# Designing a minibinder against a Nonomuraea luciferase-like protein

The target is a luciferase-like domain-containing protein from Nonomuraea.

Target sequence: MLQLAAERACGAHPLGMPVKHTHRARSLLGPQALLAVTQLVVLDSSRARAAELARAYAAAALPNRLALLRDLGFDDATSLSDRPVDALVATGGPEDIARRVELHLDAGADHVSLHVLTATPDEPPLRQWHELAAQLL

Starting binder: MKYIYEAFLFPKEYGKDLVKQLRKKKGLSVDYLESEDRFLIFVMKKVDDDDDDDDDVVVSLVSDVFSLYLKLQ

This is the structural model for those sequences.
Amino acid sequence: MLQLAAERACGAHPLGMPVKHTHRARSLLGPQALLAVTQLVVLDSSRARAAELARAYAAAALPNRLALLRDLGFDDATSLSDRPVDALVATGGPEDIARRVELHLDAGADHVSLHVLTATPDEPPLRQWHELAAQLL
Amino acid sequence: MKYIYEAFLFPKEYGKDLVKQLRKKKGLSVDYLESEDRFLIFVMKKVDDDDDDDDDVVVSLVSDVFSLYLKLQ
């Protein structure tokens, strides 16, 4: 990355946005600006627990993101159905998270950081971090 | 007292230097795991003001990390 571009742009740092947003952001920013996205992650083998955590985040985020989500083709976002929720929050196992990371990179992100959602947000997500390290390192 | 926890995946280049610089920042605790090719850097940020939006704190932290990383390039 060119030092001048980094200093000038400070970068774009989308948080909890779909892969479709990453593609659009790269198009709008052009090829040079830093695009560093943060992917929300739930690592739980229970689909029901993961969906509940992901839906809680999506519900809190929705008021500020509804117009954007509709513009990206998530017409059903207000229902908090699986499709729009899954677009905002990656769930499953570490391999599913790794796939989501690659989708953002392929869409034009320079970097992907990970924000792990848990039922105990005041504790470090140590188990999840070690699972991610085993997959991603 | 609240904390924000983030994980960053970086190529091996400058990973140790980035960790060293991040550990100098007030209010951050930093650990990492590495492979031959990559670092996964774990950052815990202490948040002193409960009025701050967690998303705003995450975005600010991410911006700070990448600003520092780019200066090391």

All structures and binding effects described here are predicted by computation, not measured in a laboratory.

## Round 1

With F42→I/V58→L, the binder is predicted to bind much more weakly than the start. Position 42, on its third strand, still touches target W129, while helix position 58 adds target H115 to its contact with L15. Binder Y5 loses its hydrogen bond to the backbone of target D122. Giving up an aromatic ring beside a tryptophan may be costly, but the two mutations cannot be separated.

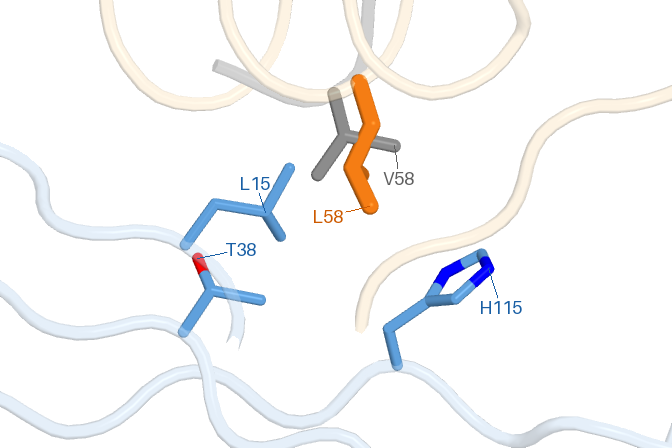
V58→L near target L15, T38 and H115, with the old side chain gray, the new one orange and target residues blue. Here and below, any dashes link polar atoms that lie close in one sampled model; the text follows the consensus of the predictions, so the two can differ.

## Round 2

A7→I/V59→I raises predicted affinity and becomes the running best. On the binder's first strand, position 7 keeps its backbone hydrogen bond to target L114 and its contact with W129, and now also packs against L114. Helix position 59 stays on target L15, and binder D31 and L33 gain contacts with W129. Isoleucine favors strands and plausibly fills space that alanine left open, though either mutation could contribute.

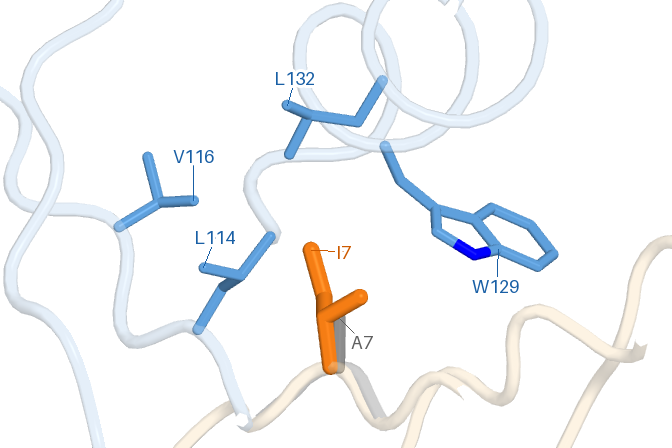
A7→I with target L114, V116, W129 and L132.

## Round 3

F42→R/Y69→S is a far poorer predicted binder than the running best. Binder F42 had rested on target P124, P125, L126 and W129, and helix residue Y69 on target H111. The variant cannot be placed reliably, so its contacts are unknown. Two rings disappear, and a charged arginine probably suits that nonpolar patch badly.

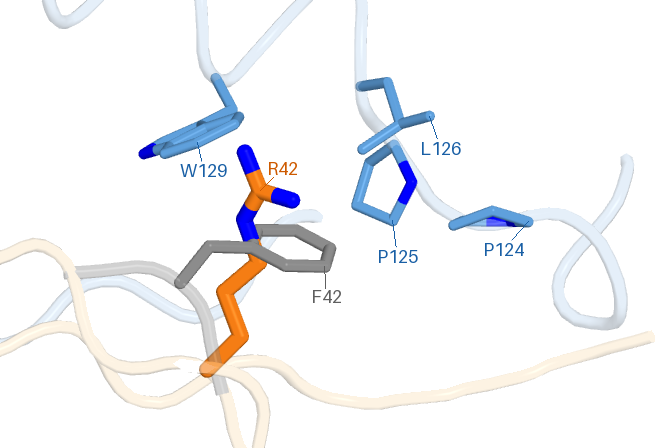
F42→R, with the variant laid onto the earlier design's pose, beside target P124, P125, L126 and W129.

## Round 4

The modelled interaction gets stronger with F39→W/V58→I, the new running best. Binder position 39, on the third strand, only grazes target L137 with either ring. I58 keeps target L15 and reaches H115, which might help. Leucine reached it too in round 1, however, so that contact alone does not ensure a gain.

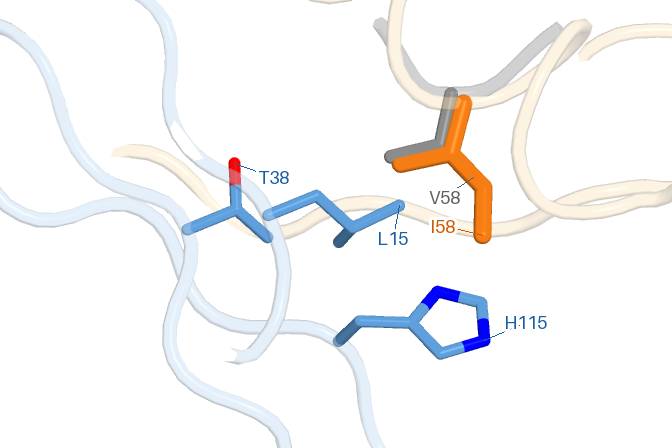
V58→I near target L15, T38 and H115.

## Round 5

Predicted affinity falls sharply with I7→L/S63→N. Binder L7 keeps the backbone bond and packs against target L114, W129 and L132, while helix position 63 goes from brushing target H13 to hydrogen bonding with it. Meanwhile binder D31 and L33 lose target W129, and L33 also loses H130. New contacts at the mutated sites can come with losses nearby.

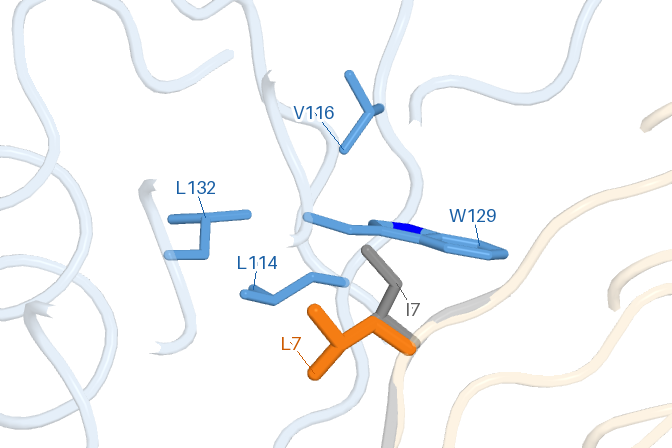
I7→L among target L114, V116, W129 and L132.

## Round 6

I7→L/L33→M is expected to be a weaker binder than the running best. L7 again reaches target L132. Position 33, on the second strand, keeps target A133 but trades W129 and H130 for L137, and binder D31 and L40 lose W129. Both L7 variants thus shed contacts around this tryptophan, suggesting that isoleucine's shape fits better, although each carries a second mutation.

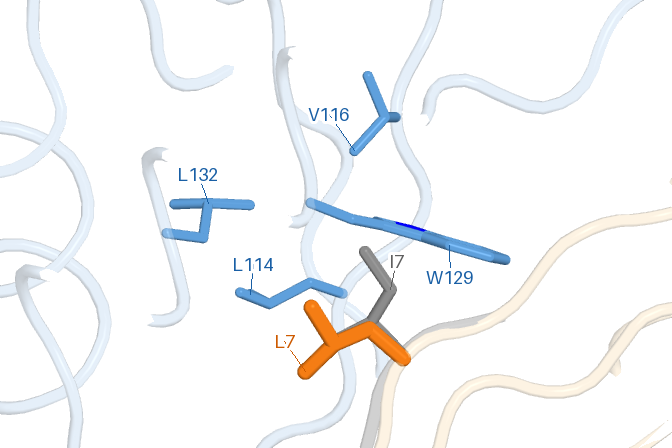
I7→L in this variant, with target L114, V116, W129 and L132.

## Round 7

W39→V/F66→M is predicted to bind more tightly and is carried forward as the running best. Binder position 39 remains marginal to target L137. Helix residue M66 meets the same target residues as phenylalanine did: H13, L34, A36 and H111. Nearby, binder F8 gains H111, and S63 replaces V62 against H13. Flexible methionine may let the helix settle better, or valine may suit the strand.

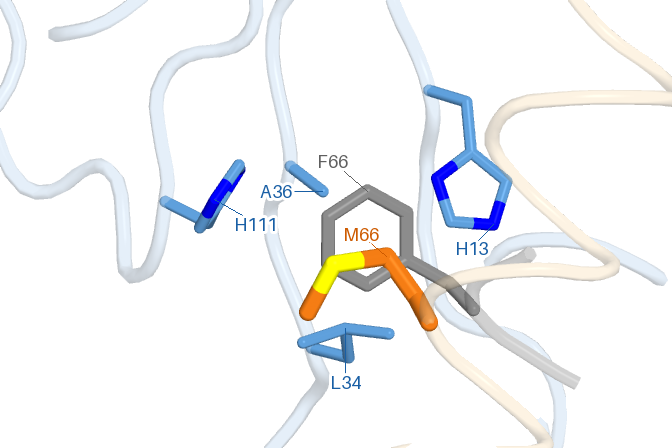
F66→M against target H13, L34, A36 and H111.

## Round 8

E6→A/F10→A weakens the modelled interaction. On the binder's first strand, E6 had hydrogen bonded to and packed against target H115, and F10 had lain on target H111. The alanines are too short to do either job, and new contacts from binder Y3 to target D122 and P124 apparently do not compensate.

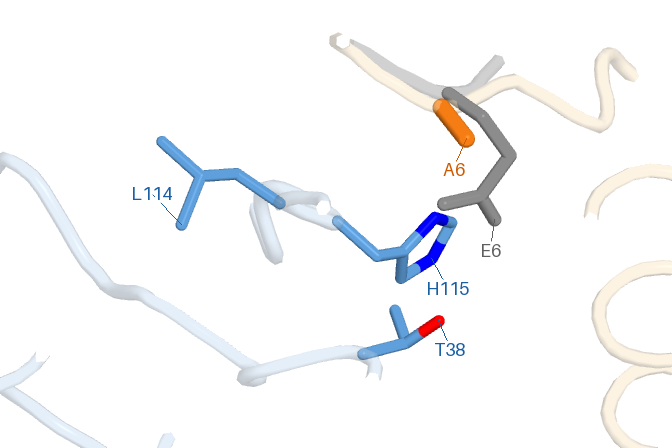
E6→A near target T38, L114 and H115.

## Round 9

R38→K/V62→Q leaves predicted affinity about the same, so the running best stands. Binder K38, on the third strand, preserves arginine's hydrogen bond to the backbone of target L136. In the helix, V62 had hardly reached the target, whereas Q62 hydrogen bonds to its H13 and S113 and the backbone of A36 and V37. The cost of stripping water from polar groups may cancel what these bonds offer.

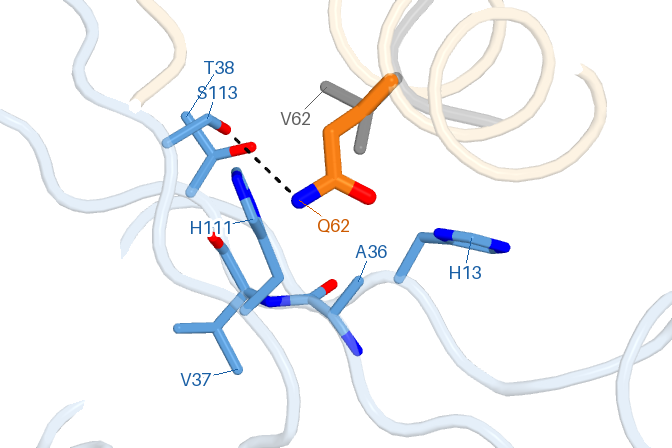
V62→Q with target H13, A36, V37, T38, H111 and S113.

## Round 10

S35→D/L40→Y is expected to be a much weaker binder. L40, on the binder's third strand, had nestled among target W129, L132, A133 and L137, but tyrosine keeps only L137. Loop position 35 largely loses its own contact with L137. The ring may be too bulky for this site, and aspartate is an unfavorable neighbor for leucine.

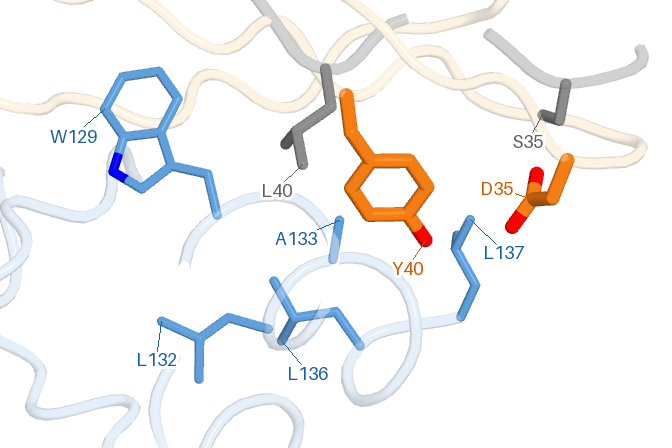
L40→Y and S35→D beside target W129, L132, A133, L136 and L137.

## Round 11

Y5→V/E6→V is predicted to bind about as tightly as the running best and is not kept. Binder V5 retains the backbone bond to target H115 and touches P125, but gives up E123 and P124. V6 loses glutamate's bond to H115. Binder Y3 forms a new backbone bond with target P121, which may offset these losses.

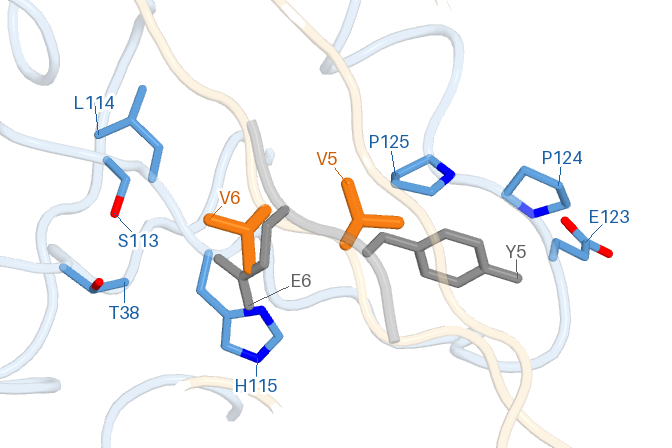
Y5→V and E6→V near target T38, S113, L114, H115, E123, P124 and P125.

## Round 12

With E6→L/V62→I, predicted affinity falls. Binder L6 lies against target H115 but cannot hydrogen bond through its side chain, while I62 now contacts target H13 and T38. Binder L33 loses target H130 and A133. The missing bond at position 6 is an incomplete explanation, since round 11 tolerated its loss.

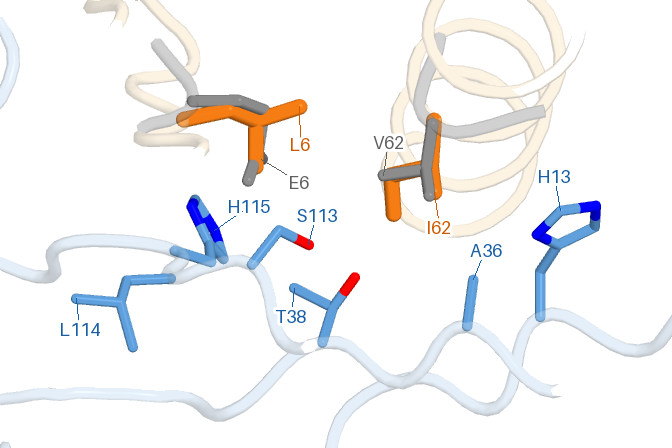
E6→L and V62→I with target H13, A36, T38, S113, L114 and H115.

## Round 13

The modelled interaction is essentially unchanged by F10→M/D31→Q, and the running best stays. Binder M10 takes over the contact with target H111, and Q31, on the second strand, touches target W129 as aspartate did. Neither the ring nor the charge appears essential.

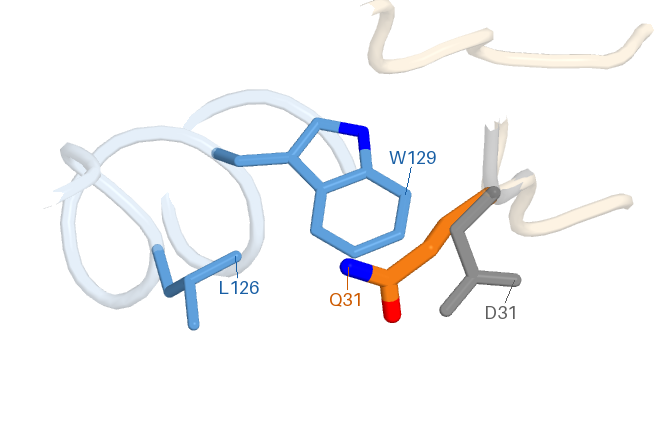
D31→Q beside target L126 and W129.

## Round 14

I41→P/S63→T makes no clear difference to predicted affinity and is set aside. Binder position 41 is peripheral to target W129 before and after, and T63 meets target H13 as serine did. Binder L40 loses target L132. Proline often disrupts strands, so its apparent tolerance here should not be generalized.

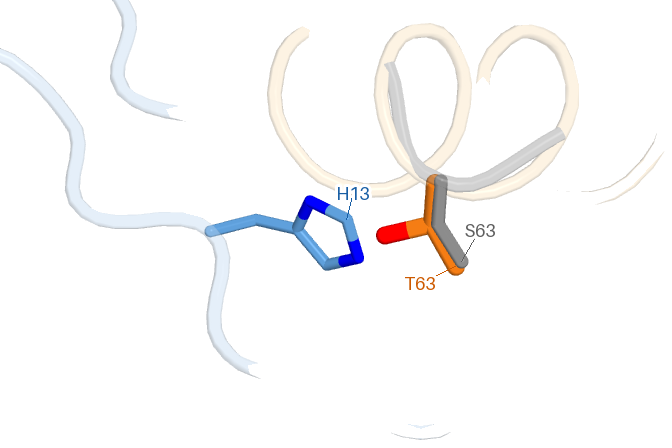
S63→T next to target H13.

## Round 15

F10→L/R38→K is a comparable predicted binder and does not replace the running best. Binder L10 still covers target H111, and K38 again bonds to the backbone of target L136. Binder M66 loses target H13, L34 and A36, and the contacts do not explain why this costs so little.

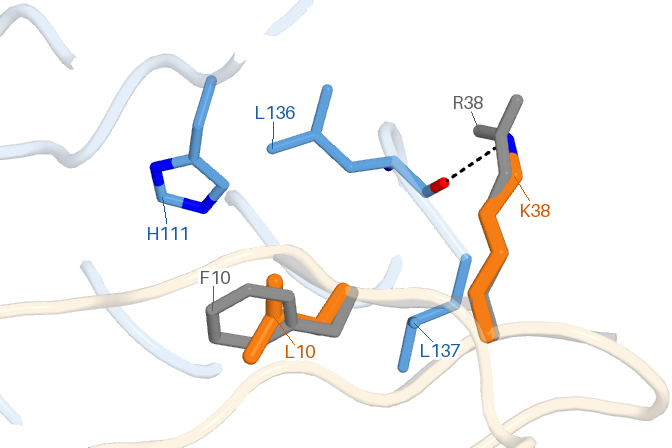
R38→K and F10→L with target H111, L136 and L137.

## Round 16

The binder is predicted to bind more weakly with L9→S/I58→F. On its first strand, S9 keeps the backbone bond to target H111 but loses leucine's packing against L136. F58 still touches target L15 and H115, yet binder I59 loses L15 and E6 loses its bond to H115. Lost nonpolar burial at 9 and crowding at 58 are both plausible causes.

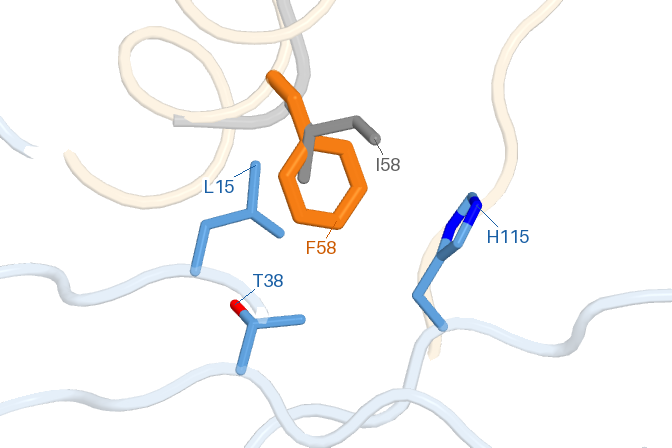
I58→F near target L15, T38 and H115.

## Round 17

Predicted affinity holds roughly level with E6→D/L70→A, leaving the running best in place. The shorter binder D6 still hydrogen bonds to target H115, though it no longer packs there. Helix position 70 loses target L34, a contact that seems dispensable.

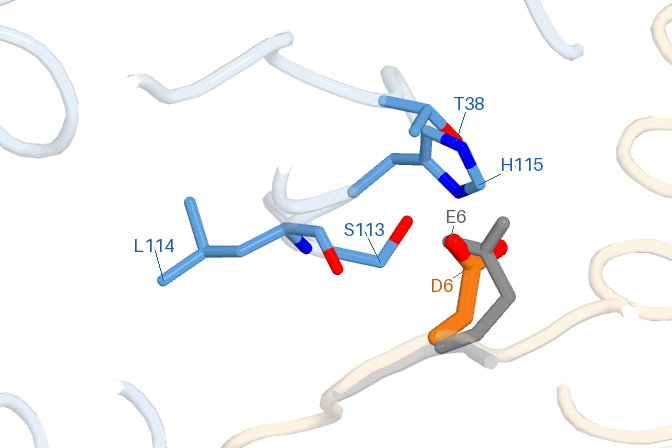
E6→D beside target T38, S113, L114 and H115.

## Round 18

F8→Q/E34→V yields a poorer predicted binder. On the binder's first strand, F8 had packed against target H111 and S113, and glutamine hydrogen bonds to both instead. Binder position 34, on the second strand, scarcely reaches target L137 in either form. The ring's packing is probably worth more than the new bonds, although V34 could act indirectly.

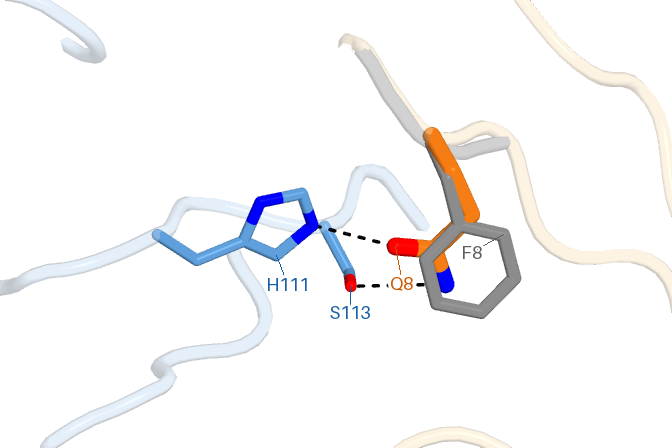
F8→Q against target H111 and S113.

## Round 19

Y32→F/R38→E is expected to bind about as well as the running best and is not adopted. Binder position 32, on the second strand, remains at the fringe of target W129. E38 cannot donate arginine's hydrogen bond to the backbone of target L136, so that bond seems to contribute little.

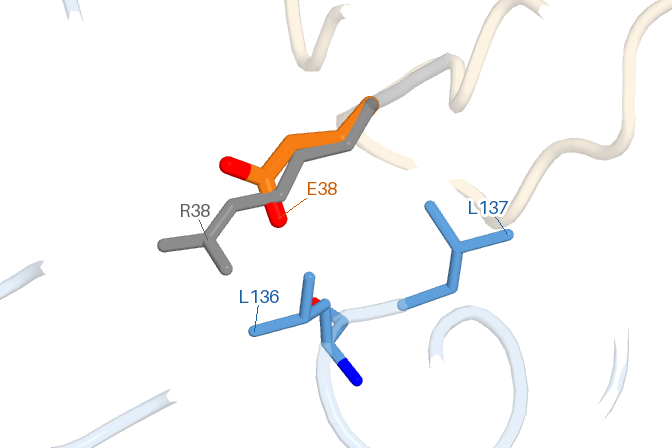
R38→E near target L136 and L137.

## What the predictions favor

The best design is that of round 7, which differs from the start by A7→I/F39→V/V58→I/V59→I/F66→M. It is predicted to bind far more tightly than the start, and its interface is modelled with confidence.

Final binder: MKYIYEIFLFPKEYGKDLVKQLRKKKGLSVDYLESEDRVLIFVMKKVDDDDDDDDDVIISLVSDVMSLYLKLQ

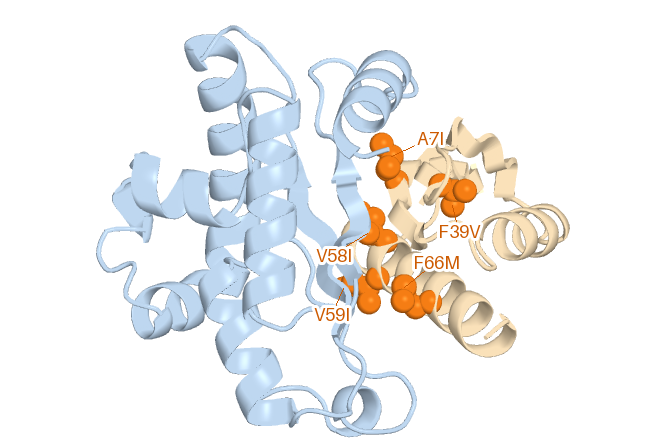
The final complex, with the target pale blue, the binder pale orange and side chains that differ from the start as orange spheres.

The predictions favor a binder strand that pairs with the target's, through backbone bonds from positions 5, 7 and 9 to target H115, L114 and H111. Along it, they favor isoleucine at 7 against target W129, a ring at 8 over H111 and S113, and leucine at 9 against L136. Position 10 accepts phenylalanine, methionine or leucine, and position 6 appears safest as an acid beside target H115.

Around target W129 and its helix, the preferred binder residues are L33, L40 and F42, the last also covering target P124 to L126. On the binder's helix, the predictions favor isoleucines at 58 and 59 against target L15, and methionine at 66 among target H13, L34, A36 and H111. Binder positions 31, 32, 38 and 70 appear more forgiving.

Every mutation came paired, so individual preferences remain inferences. The changes to avoid are leucine at 7, tyrosine at 40, loss of the ring at 42, and polar replacements at 8 or 9. Overall, the predictions favor well-fitted nonpolar side chains over added bulk or extra hydrogen bonds.